# Editing a nanobody against a ToxN/AbiQ family toxin

The target is a ToxN/AbiQ family toxin from a type III toxin-antitoxin system of Mammaliicoccus.

Target sequence: MTLQLYQVNDQYIKYLNSIDNRVPYNHEKNTWPYVGVIFSIKNYNYFIPLSSPKTKYKTLKENRTLTKIDKGCLGVLNHNNMFPVARGEFQKLDINNLDKQYAMLLLKQQKEIRKLENKIKRKSKKLYDLVNIDTLDNSGLKKFVVNLNY

Starting nanobody: EVQLVESGGGLVQPGGSLRLSCAASGFPIILLRMYWVRQAPGKGLEWVSEIRRLGGQTKYADSVEGRFTISRDNAKNTLYLQMNSLRPEDTAVYYCAKGSFFIPPGPGTFSSRGQGTLVTVSS

This is the structural model for those sequences.
């Protein structure tokens, strides 16, 4: 499937945060965008949270776990933050019903993400396989983890 | 509610065996790598063992390798630790712990654990 922006049900994100606190949960916001569907395995669909751009993203270097959107000017995707979403817990984000300036940002981000679709899917699937396929060695993966909370 | 509940601890003589269980509720353990950690009296947490999501790859601390076996039953949502040839230095509170969806595990990196089960090895 072509990558798009989605929203995920708020109570489901709260539940995922309780399983793994690296899944961000914002108590005050109801419309957080997620990039997906990256891939599906059994009953789970994988998504990456999409943050607003920050100046610090421009200086980050891409690696196995990080993809820059428009050289970092439109944000980054941290593949290490992707998470499983059960069927029925997500829906396409209705960008046209959002604040006009925010909608313009999201449309720019979505356009750039679609240009990067093959790269995003490949990096995400490789990371998933290294972490989850029992026969692969992943002892060196931690060195590629990027902390976005500066 | 996400919970991990350990059981199967007790008093055992050196050379004996125990099987620990960890019942998980509120999440399917197949989503996560799982761990056993322990805390001996007056000491910090020590990583003991890990097992990947499907159970095919396991790792052990040097101090327990060859004596302990981690396993999981994803259908029963339960993690196990078979402990053989127990020694007095294995005396500790044993905890199961869950990993993260995607950050690769490092030694001693785990997000939450249960209340623990006490294992005492003494003659």
């Amino acid at each position: 499937m072509t990558l798009q922006l989605y929203q995920v049900n708020d109570q489901y994100i709260k539940y995922l945060n309780s399983i793994d606190n690296r899944v961000p949960y914002n108590h005050e916001k109801n419309t957080w965008p997620y990039v997906g569907v990256i891939f599906s395995i059994k009953n789970y669909n994988y998504f990456i949270p999409l943050s607003s751009p920050k100046t610090k993203y421009k200086t980050l270097k891409e690696n196995r776990t990080l993809t820059k959107i428009d050289k970092g000017c439109l944000g980054v995707l941290n593949h290490n933050n992707m998470f499983p979403v059960a069927r029925g817990e997500f829906q396409k984000l209705d960008i046209n019903n959002l604040d006009k300036q925010y909608a313009m940002l999201l449309l720019k981000q979505q356009k750039e993400i679609r240009k990067l679709e093959n790269k995003i899917k490949r990096k995400s699937k490789k990371l998933y396989d290294l972490v989850n396929i029992d026969t692969l060695d992943n002892s060196g993966l931690k060195k590629f983890v990027v902390n976005l909370n500066y | 509610e996400v919970q991990l509940v350990e059981s199967g601890g007790g008093l055992v003589q050196p050379g004996g065996s125990l099987r620990l269980s960890c019942a998980a509720s509120g999440f399917p353990i197949i989503l996560l790598r799982m761990y056993w950690v322990r805390q001996a009296p007056g000491k910090g947490l020590e990583w003991v063992s890990e097992i990947r999501r499907l159970g095919g790859q396991t790792k052990y601390a040097d101090s327990v390798e060859g004596r302990f076996t981690i396993s999981r039953d994803n259908a029963k949502n339960t993690l196990y630790l078979q402990m053989n040839s127990l020694r007095p230095e294995d005396t500790a509170v044993y905890y199961c712990a869950k990993g993260s969806f995607f950050i690769p595990p490092g030694p001693g990196t785990f997000s939450s654990r249960g209340q623990g089960t006490l294992v005492t090895v003494s003659s």

The target's site includes helices around Ile19 and Val131, strand residues Tyr44, Tyr46, Phe83 and Pro84, and loops bearing Asp20, Arg22, Lys42 and Asn80.

All structures and binding outcomes here are computed, not measured. Each candidate edits the nanobody and is compared with the parent sequence, the best design so far. Numbering runs sequentially along each chain.

## 1. Positions 27, 31 and 104

The edits are Phe27 to Tyr and Leu31 to Tyr in CDR1, and Pro104 to Phe in CDR3. On the target, the original phenylalanine touches Ile19, the leucine Tyr44 and Pro84, and the proline Leu141 and Val145. Is predicted binding enhanced?

Result: No, greatly diminished. No reliable complex emerges. Larger rings may crowd the interface, but no single edit can be blamed.

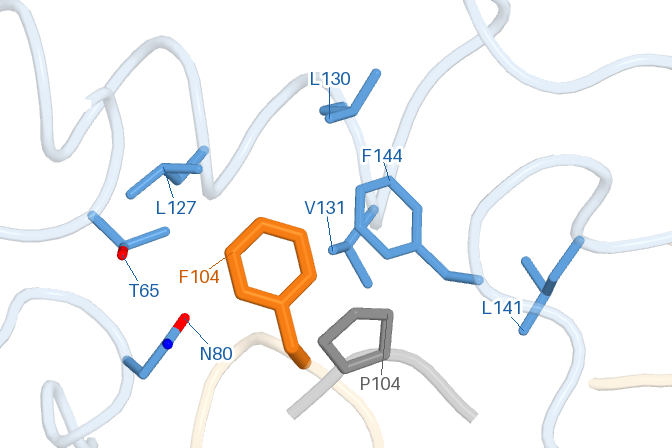
Pro104 to Phe near target Leu141 and Phe144, with the old side chain gray, the new one orange and target residues blue. Each close-up shows one of several predicted models, with close polar atoms joined by dashes; some don't hold up in repeat predictions, and the text doesn't count them.

## 2. Positions 30, 57 and 105

In CDR1, Ile30 grazes target Lys42; in CDR2, Gln57 rests on target Asp134; in CDR3, Pro105 has no lasting contact. After Ile30 to Glu, Gln57 to Ile and Pro105 to Leu, how well is the nanobody expected to bind?

Result: Probably better than before, and this becomes the parent sequence. Glu30 forms a salt bridge with target Lys42, Ile57 lies against target Ile133, Asp134 and Thr135, and Leu105 meets target Arg22. Charge pairing and broader packing may both help.

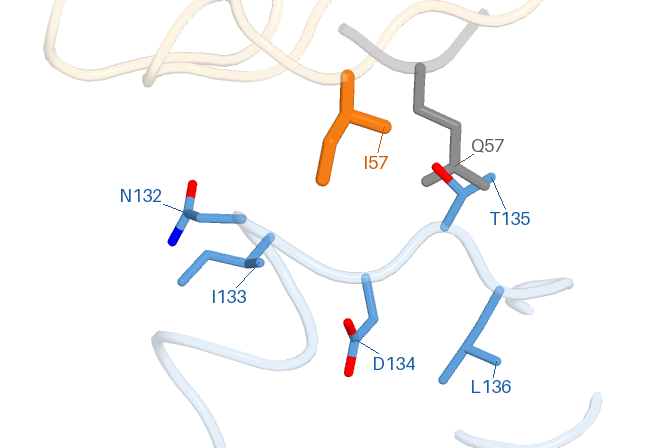
Gln57 to Ile beside target Ile133, Asp134 and Thr135.

## 3. Position 31

Leu31 sits against target Tyr44 and Pro84. True or false: Leu31 to Val strengthens predicted binding.

Result: False; modelled binding gets weaker. Val31 keeps target Tyr44 but loses Pro84, suggesting that valine is too short to span this patch.

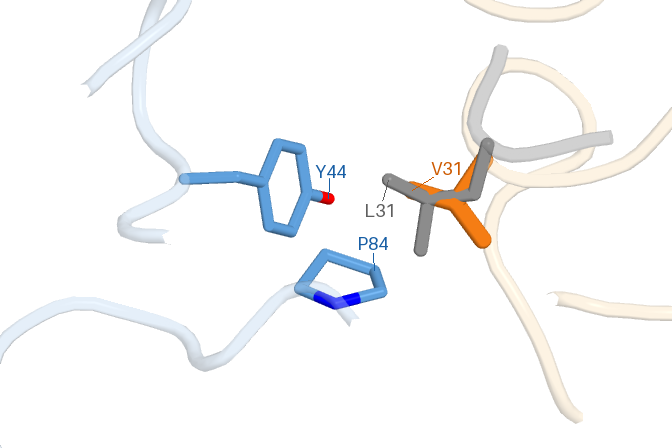
Leu31 to Val beside target Tyr44 and Pro84.

## 4. Positions 27, 30 and 106

Phe27 touches target Ile19, Glu30 pairs with target Lys42, and Gly106 in CDR3 has no regular partner. Taken together, are Phe27 to Gly, Glu30 to Asp and Gly106 to His predicted to be affinity-enhancing, affinity-reducing or affinity-neutral?

Result: Strongly affinity-reducing in the prediction. The nanobody cannot be placed with confidence. Removing the ring, shortening the acid or replacing a flexible glycine could each contribute.

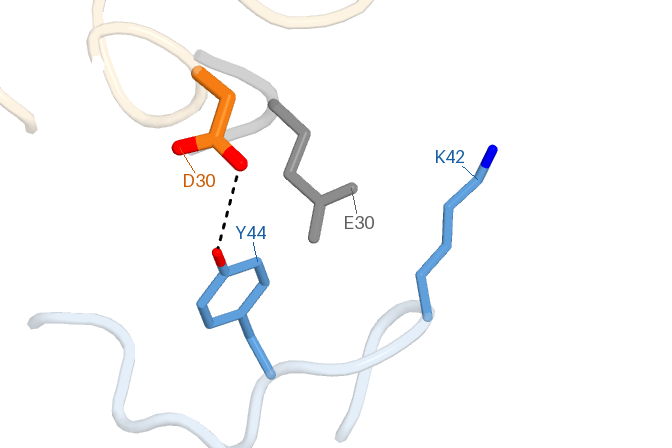
Glu30 to Asp near target Lys42 and Tyr44.

## 5. Positions 100 and 101

In CDR3, Ser100 and the backbone of Phe101 hydrogen-bond to target Asp20. Phe101 also contacts target Leu16, Ile19, Val23 and Pro84. Could Ser100 to Asn with Phe101 to Ile boost predicted binding?

Result: No, computed binding drops sharply. There is no dependable pose to inspect. Asparagine may disturb the hydrogen bonding, or isoleucine's branch near the backbone may fit poorly.

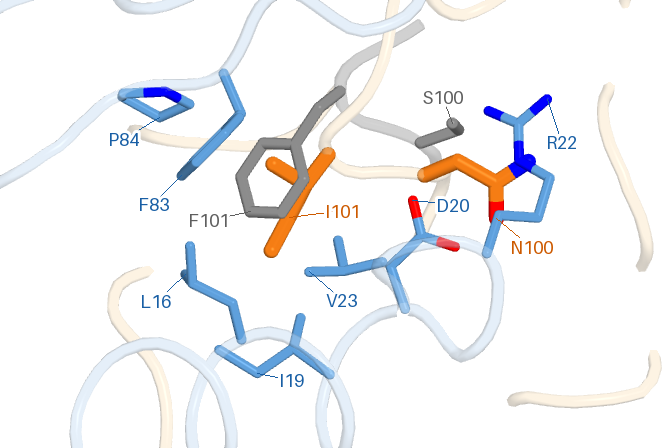
Ser100 to Asn and Phe101 to Ile near target Ile19, Asp20 and Pro84.

## 6. Positions 104 and 111

Pro104 now only brushes target Val131 and Asn138, and Ser111 in CDR3 makes no consistent contact. What do Pro104 to Arg and Ser111 to Leu do to predicted binding?

Result: They strengthen modelled binding, and both are carried forward. In a shifted pose, Arg104 hydrogen-bonds to target Asn81 and the backbone of Asn80, while Leu111 leans on target Asp20. Phe101 and Phe102 gain target Phe83. These gains apparently outweigh placing Arg104 near the like charge of target Arg22.

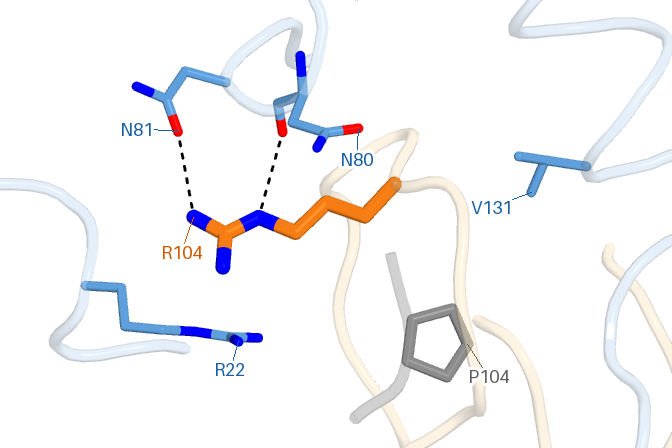
Pro104 to Arg near target Arg22, Asn80 and Asn81, with the old binder laid onto the new pose.

## 7. Position 101

Phe101 nestles among target Leu16, Ile19, Asp20, Val23, Phe83 and Pro84. Is predicted binding enhanced by Phe101 to Leu?

Result: Yes, enhanced, and Leu101 joins the parent sequence. It gives up target Val23 and Phe83, keeps the others, and regains the backbone hydrogen bond to target Asp20. Glu30's salt bridge also returns. The smaller side chain may let the loop settle more comfortably.

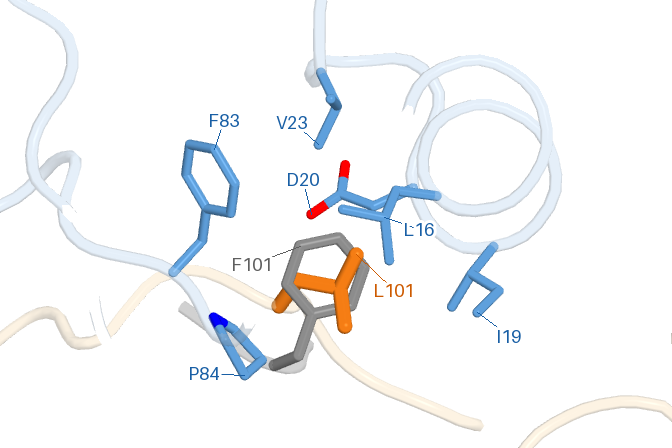
Phe101 to Leu among target Leu16, Ile19, Asp20 and Pro84.

## 8. Position 33

Arg33 in CDR1 skims target Val131. After Arg33 to Asn, how well is the nanobody expected to bind?

Result: Probably less well than before. Asn33 just reaches target Asn132. The pose moves, costing Gly26 its backbone hydrogen bond to target Tyr15 and Leu54 its contact with target Ile133. Arginine may therefore help indirectly, by maintaining orientation.

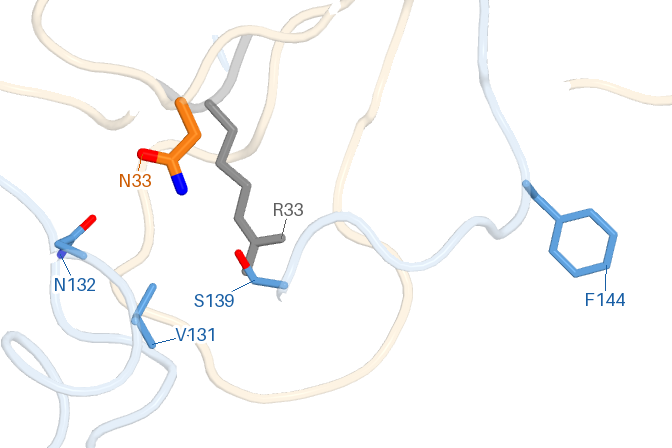
Arg33 to Asn near target Val131 and Asn132.

## 9. Positions 105 and 111

Leu105 now lies against target Arg64, Leu127, Leu130 and Val131, and Leu111 against target Asp20. True or false: Leu105 to Asp with Leu111 to Glu strengthens predicted binding.

Result: False; computed binding weakens. The nanobody shifts, leaving Asp105 grazing target Ser139 and Glu111 grazing target Ile19. Acids probably suit neither a mostly hydrophobic patch nor a place beside an aspartate.

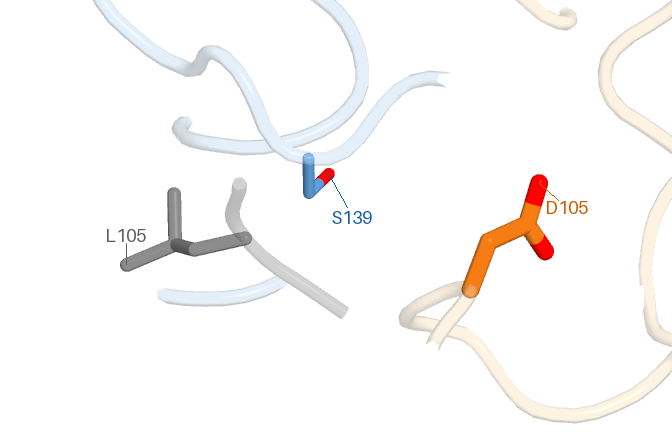
Leu105 to Asp near target Ser139, with the old binder laid onto the new pose.

## 10. Positions 28 and 106

Pro28 in CDR1 lightly touches target Tyr15 and Tyr44, while Gly106 has no stable contact. Categorise the predicted effect of Pro28 to Gln with Gly106 to Arg: affinity-enhancing, affinity-reducing or affinity-neutral.

Result: Affinity-reducing, by a large computed margin. Gln28 keeps the same faint contacts and Arg106 brushes target Phe144, which explains little. Replacing proline and glycine may alter the loops, since Gly26 loses target Tyr15 and Leu101 loses target Pro84.

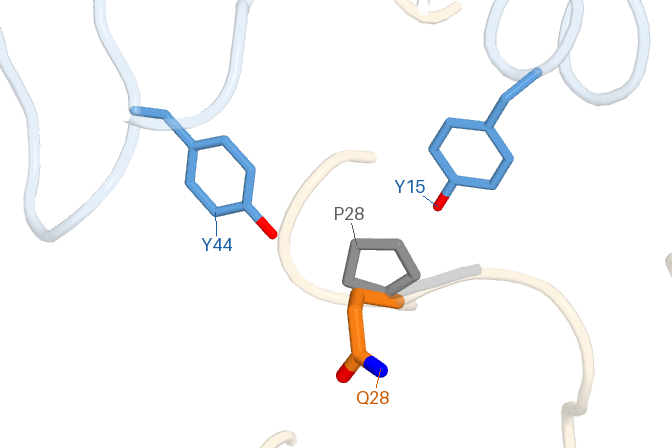
Pro28 to Gln beside target Tyr15 and Tyr44.

## 11. Positions 33, 98 and 105

Arg33 grazes target Val131, Lys98 in CDR3 hydrogen-bonds to the backbone of target Ile19, and Leu105 covers the patch around target Leu127. Could Arg33 to Leu, Lys98 to Tyr and Leu105 to Asn boost predicted binding?

Result: No, binding is expected to fall steeply. In an altered pose, Tyr98 preserves the hydrogen bond, but Leu33 finds no steady partner and Asn105 scarcely reaches target Arg22. Lost hydrophobic packing at 105 is one plausible cause.

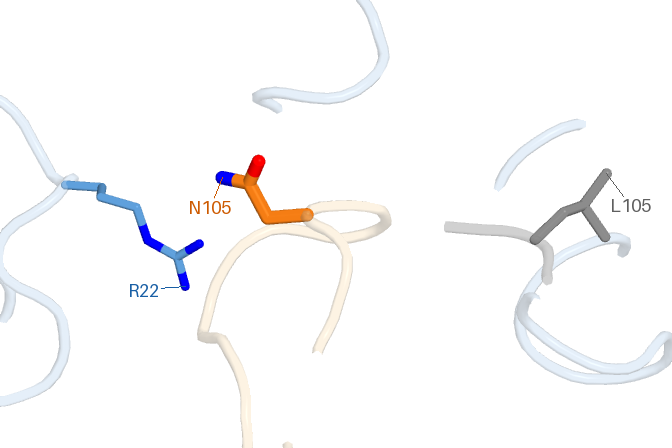
Leu105 to Asn near target Arg22, with the old binder laid onto the new pose.

## 12. Position 57

Ile57 rests on target Asn132 and Ile133. What does Ile57 to Ser do to predicted binding?

Result: It weakens modelled binding. Ser57 makes only glancing contact with target Asn132, Ile133 and Asp134, and nearby Leu54 loses target Ile133. Serine seems too small to cover this surface.

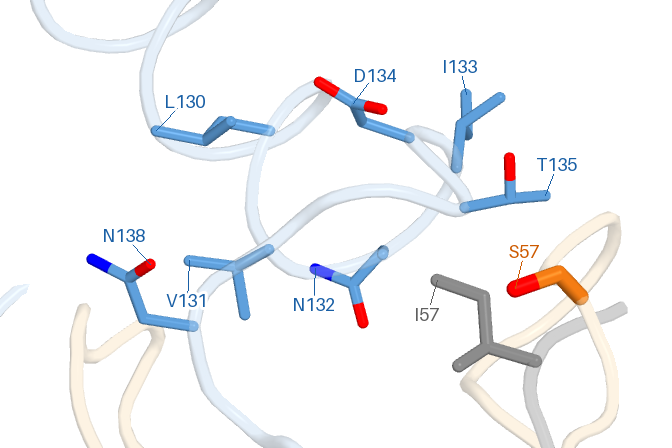
Ile57 to Ser beside target Asn132, Ile133 and Asp134.

## 13. Position 27

Phe27 contacts target Ile19. Is predicted binding enhanced by Phe27 to Tyr alone?

Result: No, diminished. Tyr27 touches target Tyr15, Leu16 and Ile19, so its own contacts do not explain the decline. The cost may lie elsewhere: Leu101 loses target Pro84, and Leu105 loses target Val131.

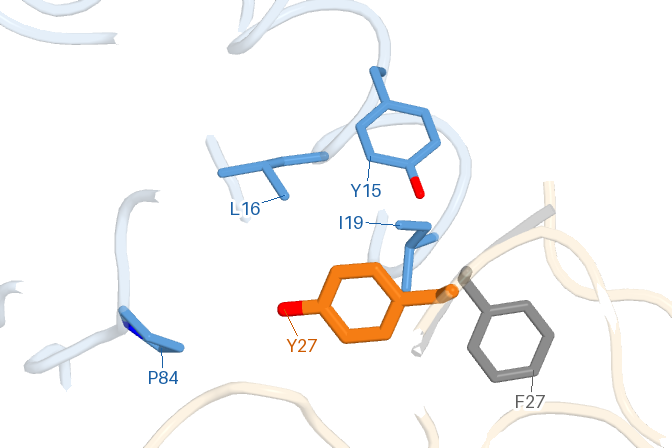
Phe27 to Tyr beside target Tyr15, Leu16 and Ile19.

## 14. Positions 31, 103 and 104

Leu31 spans target Tyr44 and Pro84. In CDR3, Ile103 contacts target Tyr46, Met82, Leu127, Tyr128 and Val131, while Arg104 bonds to target Asn80 and Asn81. After Leu31 to Ile, Ile103 to Val and Arg104 to Gly, how well is the nanobody expected to bind?

Result: Probably less well than before. The pose shifts and Glu30's salt bridge breaks. Ile31 keeps both partners, but Val103 loses target Leu127 and Val131, and Gly104 has only a backbone hydrogen bond with target Asn80. The shortened CDR3 side chains may be responsible.

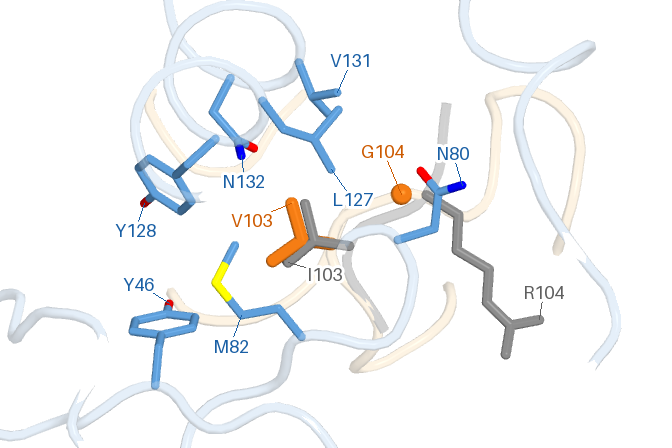
Ile103 to Val and Arg104 to Gly near target Tyr46, Asn80 and Met82.

## 15. Positions 31, 33 and 101

Leu31 touches target Tyr44 and Pro84, Arg33 skims target Val131, and Leu101 contacts target Leu16, Ile19, Asp20 and Pro84. True or false: combining Leu31 to Ile, Arg33 to Tyr and Leu101 to Phe strengthens predicted binding.

Result: False; computed binding gets much weaker. Ile31 keeps its partners, Tyr33 settles on target Val131, and Phe101 regains target Val23 and Phe83 but lacks the backbone bond to target Asp20. The pose shifts, perhaps because of the added bulk, though the contacts hardly explain so large a loss.

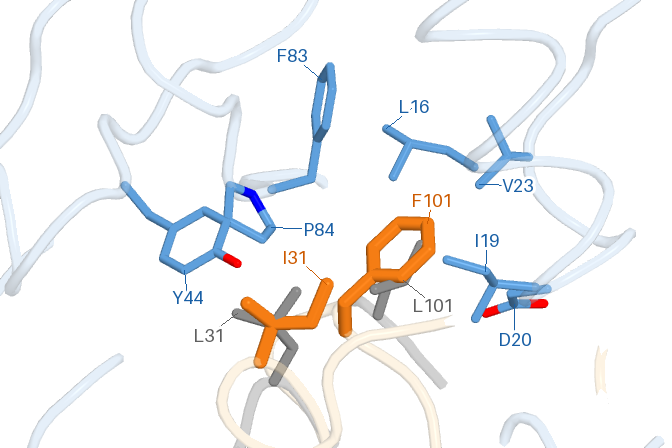
Leu101 to Phe and Leu31 to Ile near target Asp20, Tyr44 and Pro84.

## What the target wants

Candidate 7 is the best design, predicted to bind far better than the start. It carries Ile30 to Glu, Gln57 to Ile, Phe101 to Leu, Pro104 to Arg, Pro105 to Leu and Ser111 to Leu.

Final sequence: EVQLVESGGGLVQPGGSLRLSCAASGFPIELLRMYWVRQAPGKGLEWVSEIRRLGGITKYADSVEGRFTISRDNAKNTLYLQMNSLRPEDTAVYYCAKGSLFIRLGPGTFLSRGQGTLVTVSS

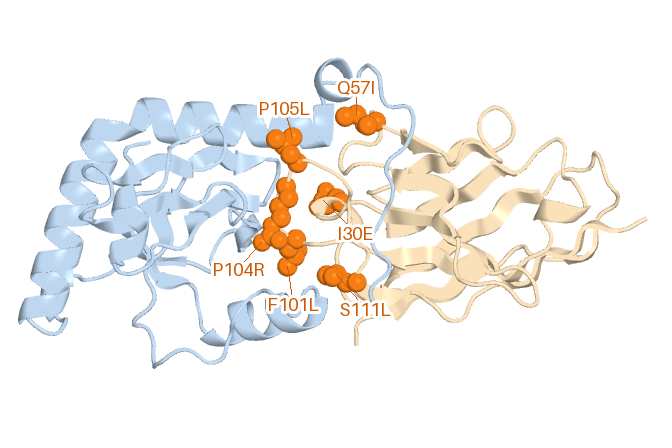
The final complex, with the target pale blue, the binder pale orange and side chains that differ from the start as orange spheres.

The predictions favor an interface centred on hydrophobic CDR3 residues: Leu101 beside target Leu16 and Ile19, Phe102 against target Val23 and Phe83, and Ile103 and Leu105 on target Leu127 and Val131. Ser100 adds hydrogen bonds to target Asp20 and Arg22, and Arg104 to target Asn80 and Asn81.

Around this core, they favor phenylalanine over tyrosine at 27, leucine over valine at 31, arginine over asparagine at 33 and isoleucine over serine at 57. Glutamate at 30 complements target Lys42, although, like Arg104, Leu105 and Leu111, it is never tested alone.

The predictions argue against trimming the side chains at 31 and 57 and, less certainly because the edits are combined, against polar residues at 105 or replacing Pro28 and Gly106. They also discourage bulk for its own sake: at 27 and 101, the larger side chain touches more of the target yet fares worse.